# A nanobody against FliT, mutation by mutation

Our target is the flagellar protein FliT from Bacillaceae: MNRLLPYRSLSLQLIELINTSSEEKRDEQIQEIERILEERQAVLANAIPPFSDEEKTTGLLLLGLEKQVTEKLSTIKRDIQKDIKQLQSKKQGNQAYVNPYQSLATDGYFYDKRK

Our starting binder is this nanobody: QVQLVESGGGLVQPGGSLRLSCAASGSIFSANLMGWYRQAPGKQRELVAHIPNRFLIRYADSVKGRFTISRDNAKNTVYLQMNSLKPEDTAVYYCNESEPDLGPDGRIRPGPVLSWGQGTQVTVSS

Backbone model:
């Protein structure tokens, strides 16, 4: 049994999920990204030494995959920041009121963001 | 290790509907790829649909718009809702569990198969 294969599987889901993102489903996508990130952390927390040879080999391959995940997360983070900026400009132009979700939609947090 | 059992097949008229179920004897790991395949007599087994998670569903072109795959992880069950059935849908339907892999297009493909079900017959009689 290779305890790191679930981490690989979840990372592949992140990559495709981000590659197929759409503005219309942004809120649902953010929720799923956060869920997958939480599951990845749980997998690592349960994968305690000793490690098998297969797990060590998988771990090395995961270093490269993690670079791809990091790049994809950076891409969607920039897209979300653009969306926040557009919402803030629109709300400032109409009237002065507070976006109740603004404090939740920053730096690695993907909470409700209205479109 | 995990045994998959399909059910819900049968005989149906063209235009009819069937719902297939695939029950796992143990927990399906939510990160693994679940899929439905079919094999008509004298033909190779072909992918019908796969579901890595609820956002990443893919269908064969021949069934798009007619079939819907879903999974219920709490029940360890995968479903295939088949509507507008045609005689060419006649086949043995199998579910499987596989490791996901990433294709050159950045989309998930089936990787190594972990287990197959024993199959359920679907017959659409003209």
């Amino acid at each position: 049994m290779n305890r790191l294969l679930p981490y690989r599987s979840l990372s592949l889901q992140l990559i495709e999920l981000i590659n197929t993102s759409s503005e219309e489903k942004r809120d649902e996508q953010i929720q799923e990204i956060e869920r997958i990130l939480e599951e990845r952390q749980a997998v690592l927390a349960n994968a305690i030494p000793p490690f098998s040879d297969e797990e060590k080999t998988t771990g090395l391959l995961l270093l490269g995959l993690e670079k791809q995940v990091t790049e994809k997360l950076s891409t969607i983070k920039r897209d979300i920041q653009k969306d926040i900026k557009q919402l803030q400009s629109k709300k400032q132009g109409n009237q002065a009121y507070v976006n109740p979700y603004q404090s939740l939609a920053t730096d690695g947090y993907f909470y409700d963001k209205r479109k | 290790q995990v045994q998959l059992v399909e059910s819900g097949g049968g005989l149906v008229q063209p235009g009819g509907s069937l719902r297939l179920s695939c029950a796992a004897s143990g927990s399906i790991f939510s990160a693994n790829l679940m899929g439905w395949y079919r094999q008509a007599p004298g033909k190779q087994r072909e992918l019908v649909a796969h579901i890595p998670n609820r956002f990443l569903i893919r269908y064969a072109d021949s069934v798009k718009g007619r079939f819907t795959i879903s999974r219920d992880n709490a029940k360890n069950t995968v479903y295939l809702q088949m509507n507008s059935l045609k005689p060419e849908d006649t086949a043995v339907y199998y579910c499987n569990e596989s490791e996901p892999d990433l294709g050159p297009d950045g989309r998930i493909r089936p990787g190594p198969v972990l287990s197959w079900g024993q199959g359920t017959q679907v017959t659409v009689s003209s």

The site is helical, with FliT's leucines L10, L12 and L17 set among polar and charged residues such as R8, Q13, E16 and E32. All three CDR loops reach it. Every structure and outcome here is computed; no affinity has been measured.

Numbering runs sequentially along each chain, without an antibody scheme. Mutations are always in the binder, and each trial is compared with the incumbent, the best design so far.

## Trial 1: L102Y+R107N

We begin in CDR3, where L102 rests against target L12 and I15, and R107 lies along target E16.

The result is a large predicted loss, with no reliable binding pose. Tyrosine may be too bulky and asparagine too short, but we cannot separate their effects.

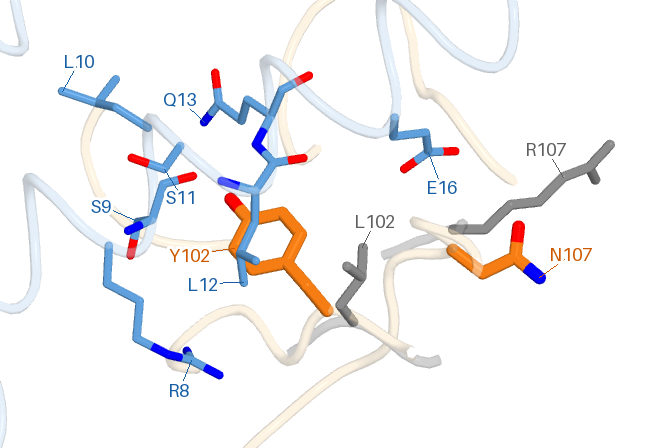
L102Y+R107N overlaid on the starting pose near target L12 and E16, with old side chains gray, new ones orange and target residues blue. In every panel, a dashed line is a polar contact in that particular model; the text counts only contacts that most of the models share.

## Trial 2: R54K+L56M

In CDR2, R54 forms a salt bridge with target E32, while L56 sits against target Q13, E16 and L17.

This is a poorer predicted binder, and its placement is uncertain. Charge and hydrophobicity are preserved, so side-chain shape may matter.

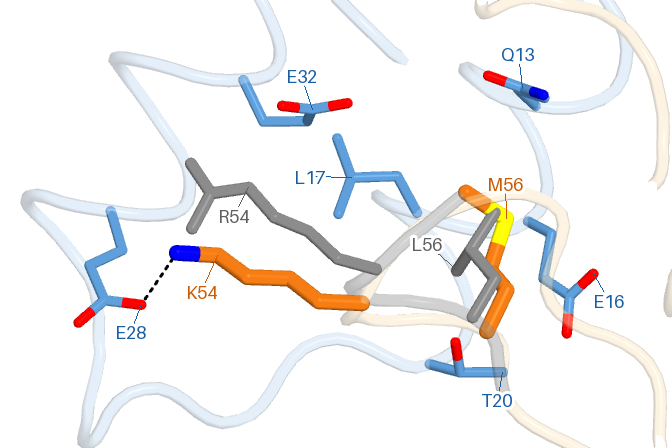
R54K+L56M with target Q13, E16, L17 and E32.

## Trial 3: P52D+F55S+R107F

The backbone of P52 hydrogen-bonds to target Q13. F55 covers target L17, E28 and E32, and R107 meets target E16.

The modelled interaction gets weaker, and no convincing pose emerges. Plausibly, serine gives up packing surface, while the added negative charge and lost positive charge suit an acidic site badly.

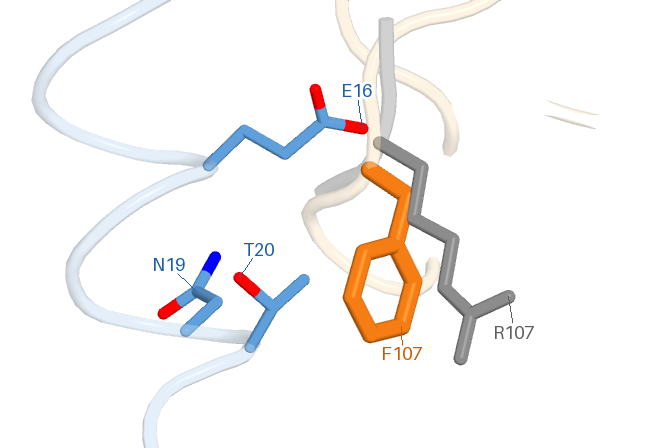
R107F beside target E16, N19 and T20.

## Trial 4: P52G+L56Q

Here we replace P52, with its backbone bond to target Q13, and L56, which leans on target Q13, E16 and L17.

We get a predicted gain, and this becomes the incumbent. Q56 hydrogen-bonds to target Q13, including its backbone, and to E16. G52 only grazes that glutamine. Elsewhere, R107 reaches target T20, while P100 and I108 give up some packing. An amide probably suits these polar neighbours better than leucine, though neither mutation is tested alone.

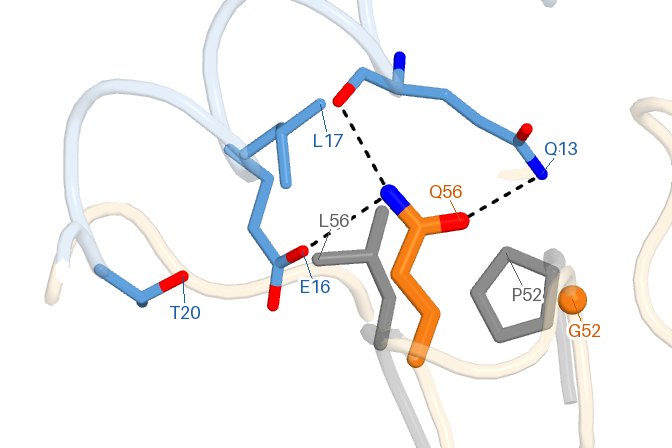
P52G+L56Q with target Q13, E16, L17 and T20.

## Trial 5: L33I+G106N+R109E

Neither L33 nor R109 touches the target consistently, while G106 hydrogen-bonds through its backbone to target N19.

The outcome is a predicted loss. I33 brushes target Q13, E109 finds no lasting partner, and N106 only skims target E16 and N19. F55 also slips off target E32. The missing backbone bond may contribute, as may the charge reversal.

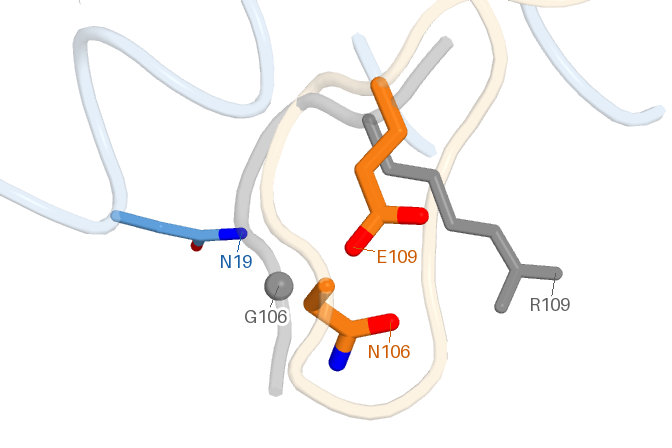
G106N+R109E near target N19.

## Trial 6: G52A+Q56L

G52 hardly meets target Q13, whereas Q56 hydrogen-bonds to target Q13 and E16.

The pair makes a poorer predicted binder. Both new residues pack against target Q13, and L56 also against E16, but leucine's side chain cannot hydrogen-bond. G106 and R107 lose target N19 and T20, respectively. Extra packing by N53 and I108 apparently fails to compensate.

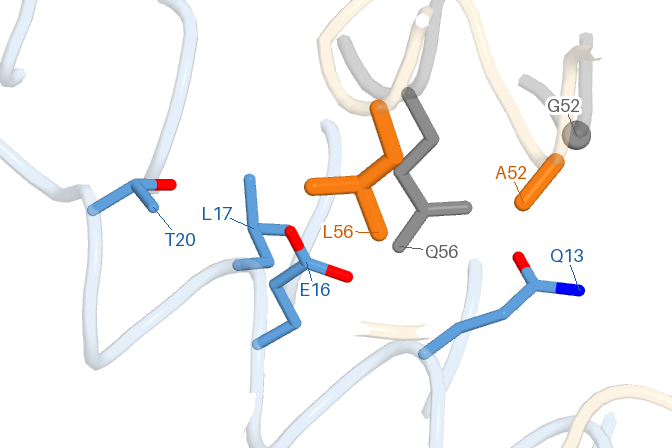
G52A+Q56L with target Q13, E16, L17 and T20.

## Trial 7: S30R+G52T+L102H

In the incumbent, S30 hydrogen-bonds to target E39, G52 grazes target Q13, and L102 contacts target L12, I15 and E16.

The modelled interaction gets much weaker. Without a dependable pose, we can only suspect crowding at 30 or 52, or a mismatch between polar histidine and a largely hydrophobic patch.

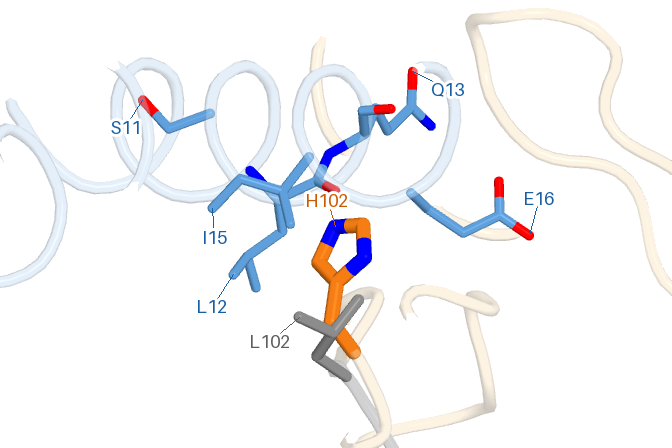
L102H overlaid on the incumbent's pose near target L12, I15 and E16.

## Trial 8: F55L+Q56Y

Now we change neighbours: F55, lying across target L17, E28 and E32, and Q56, bonded to target Q13 and E16.

This is a far poorer predicted binder, with no settled placement. Tyrosine's ring may be unable to reproduce the amide's hydrogen bonds, and the smaller leucine could add to the cost.

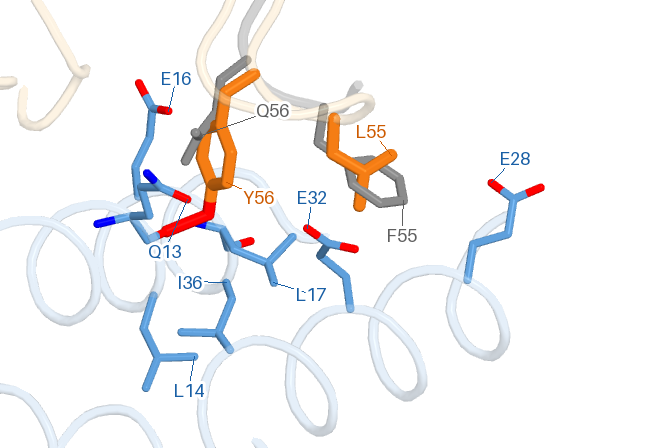
F55L+Q56Y with target Q13, E16, L17, E28 and E32.

## Trial 9: F29A+F55L+L102G

Each of these side chains shrinks. F29 touches target P6 and L10; F55, target L17, E28 and E32; and L102, target L12, I15 and E16.

We see a predicted loss. L55 keeps the phenylalanine's partners, but A29 loses steady contact and G102 scarcely reaches target L12. CDR3 also releases target N19 and T20. Reduced hydrophobic packing is the likely cause.

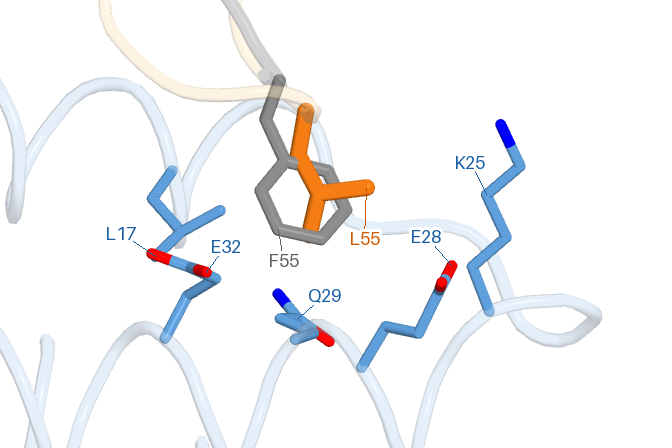
F55L among target L17, E28 and E32.

## Trial 10: F55I+G106R

F55 spans target L17, E28 and E32, and the backbone of G106 bonds to target N19.

Together, the mutations weaken the modelled interaction. I55 retains target L17 and E28 but misses E32. R106 keeps the backbone bond, yet brings positive charge near target K72, while R54 now approaches target R35. Repulsion and reduced packing could both contribute.

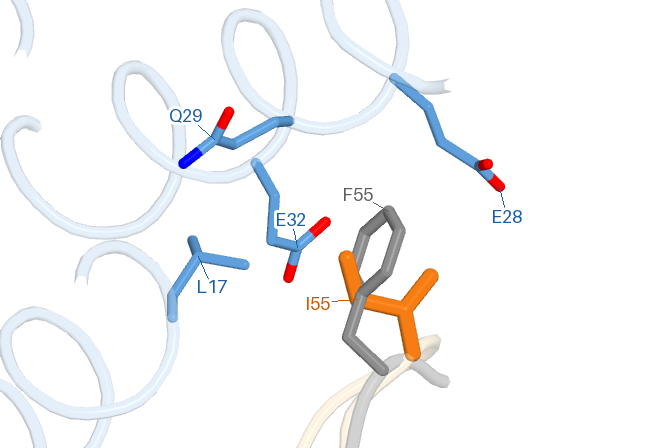
F55I among target L17, E28 and E32.

## Trial 11: Q56L+D101G+R109Q

Q56 bonds to target Q13 and E16, D101 forms a salt bridge with target R8, and R109 has no regular partner.

The predicted loss is large, and the pose is unresolved. The drop exceeds that of trial 6, which also carries Q56L, so removing the salt bridge may add to the damage.

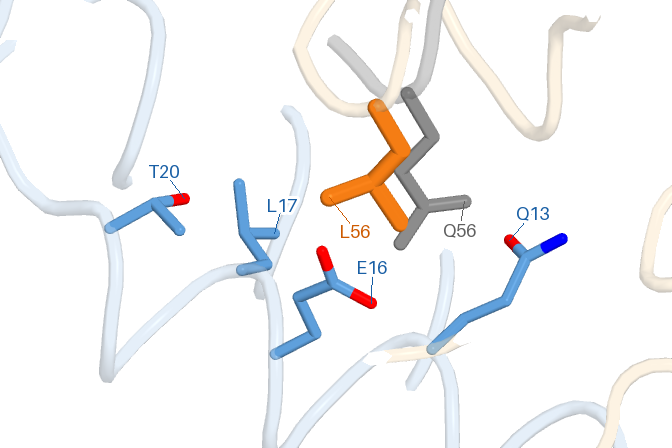
Q56L with target Q13, E16, L17 and T20.

## Trial 12: P100T+R107L+I108M

P100 touches target S9 and bonds through its backbone to target R8. R107 lies against target E16 and T20. I108 contacts target L12 and E16, with a backbone bond to the latter.

The variant is a much poorer predicted binder, lacking a trustworthy pose. Losing proline's rigidity, arginine's charge or isoleucine's branched shape could each unsettle CDR3.

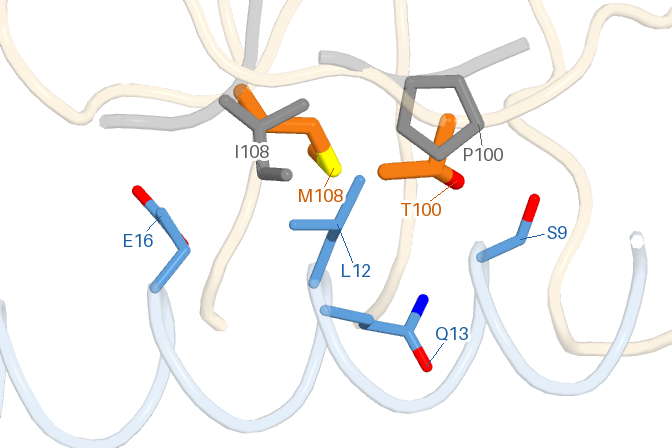
P100T+I108M with target S9, L12, Q13 and E16.

## Trial 13: F55Y+L102N+G106L

F55 rests on target L17, E28 and E32, and L102 on target L12, I15 and E16. G106 supplies the backbone bond to target N19.

Here the modelled interaction weakens sharply, leaving no clear pose. Perhaps the added polarity at 55 and 102 spoils packing, or leucine restricts the loop at 106.

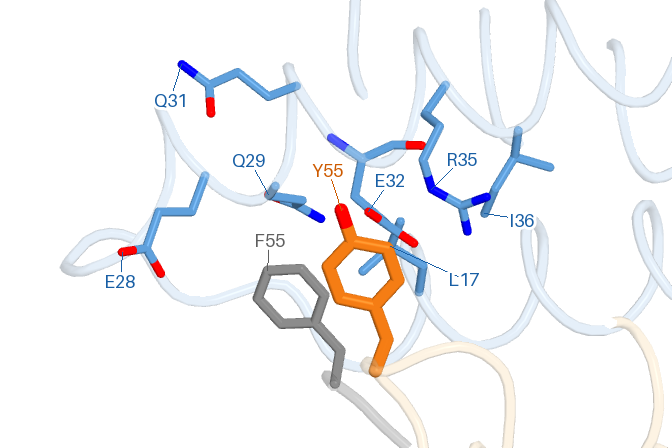
F55Y overlaid on the incumbent's pose near target L17, E28 and E32.

## Trial 14: F29I+G106I

F29 covers target P6 and L10, while G106 bonds to target N19.

A large predicted loss follows, and the binder cannot be placed reliably. Branched isoleucine may resist a backbone shape that glycine allows, and it offers less surface than phenylalanine.

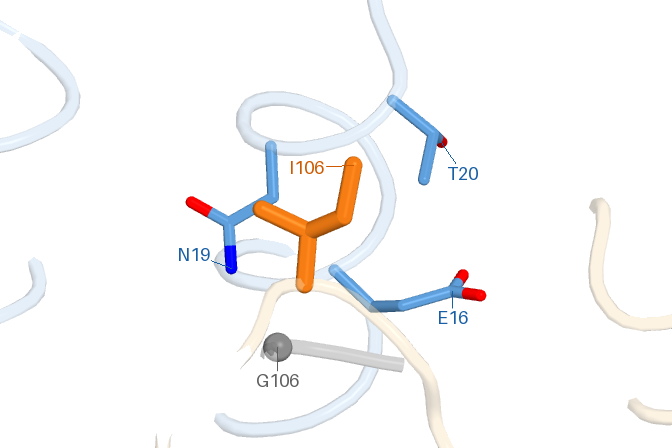
G106I beside target E16, N19 and T20.

## Trial 15: L33I+G52P+I57T

L33 and I57 have no persistent target contacts, and G52 just brushes target Q13.

This is a far better predicted binder and becomes the incumbent. P52 restores the backbone bond to target Q13, I33 grazes that residue, and T57 finds no steady partner. S30 gains a hydrogen bond to target R35, and R54 and P100 gain packing on target E32 and L12, respectively. Q56 loses some contact with target Q13, and L102 leaves target I15.

Proline may hold CDR2 in a useful shape, which would favor Q56 as the source of trial 4's gain. Still, no mutation is isolated, and the contacts alone do not explain so large a change.

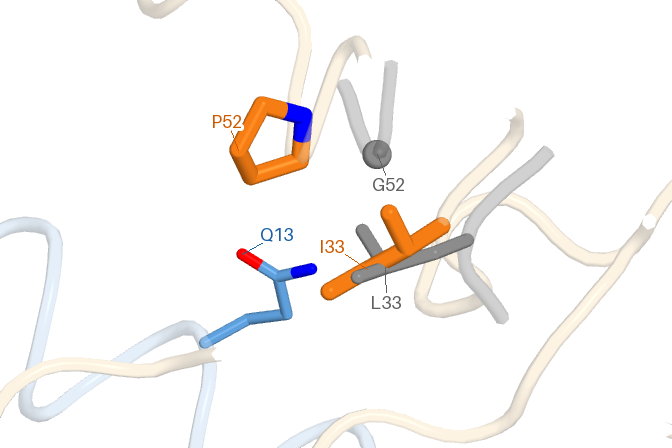
L33I+G52P beside target Q13.

## What FliT wants from a binder

The best design overall comes from trial 15: QVQLVESGGGLVQPGGSLRLSCAASGSIFSANIMGWYRQAPGKQRELVAHIPNRFQTRYADSVKGRFTISRDNAKNTVYLQMNSLKPEDTAVYYCNESEPDLGPDGRIRPGPVLSWGQGTQVTVSS

It differs from the start by L33I+L56Q+I57T and is a far better predicted binder, though its modelled interface is only moderately certain.

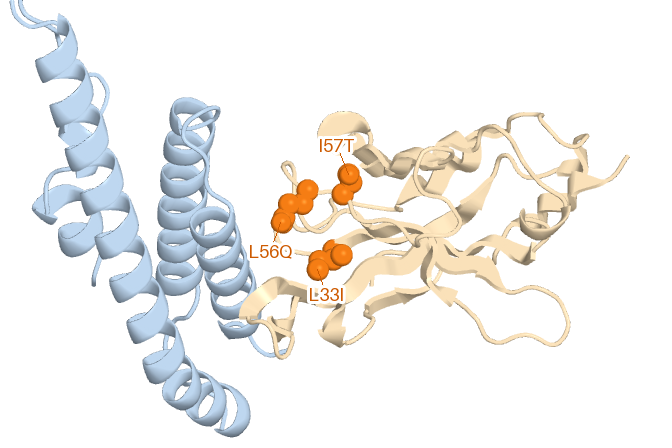
The final complex, with the target pale blue, the binder pale orange and side chains that differ from the start as orange spheres.

The predictions favor polar partners for the central helix. Target Q13 bonds to N53 and the backbones of A31 and P52. Target E16 takes a hydrogen bond from Q56 and salt bridges from R58 and R107. Farther out, D101 pairs with target R8, R54 with target E32, and S30 with target R35 and E39.

They also favor well-fitted hydrophobic side chains: F29 on target P6 and L10, F55 on target L17, and P100, L102 and I108 around target L12.

Because mutations always come in groups, the cautions are tentative. The predictions argue against shrinking those hydrophobic residues, making 102 polar, removing the salt bridges, replacing glycine at 106 with anything bulky, or bringing positive charge near target K72.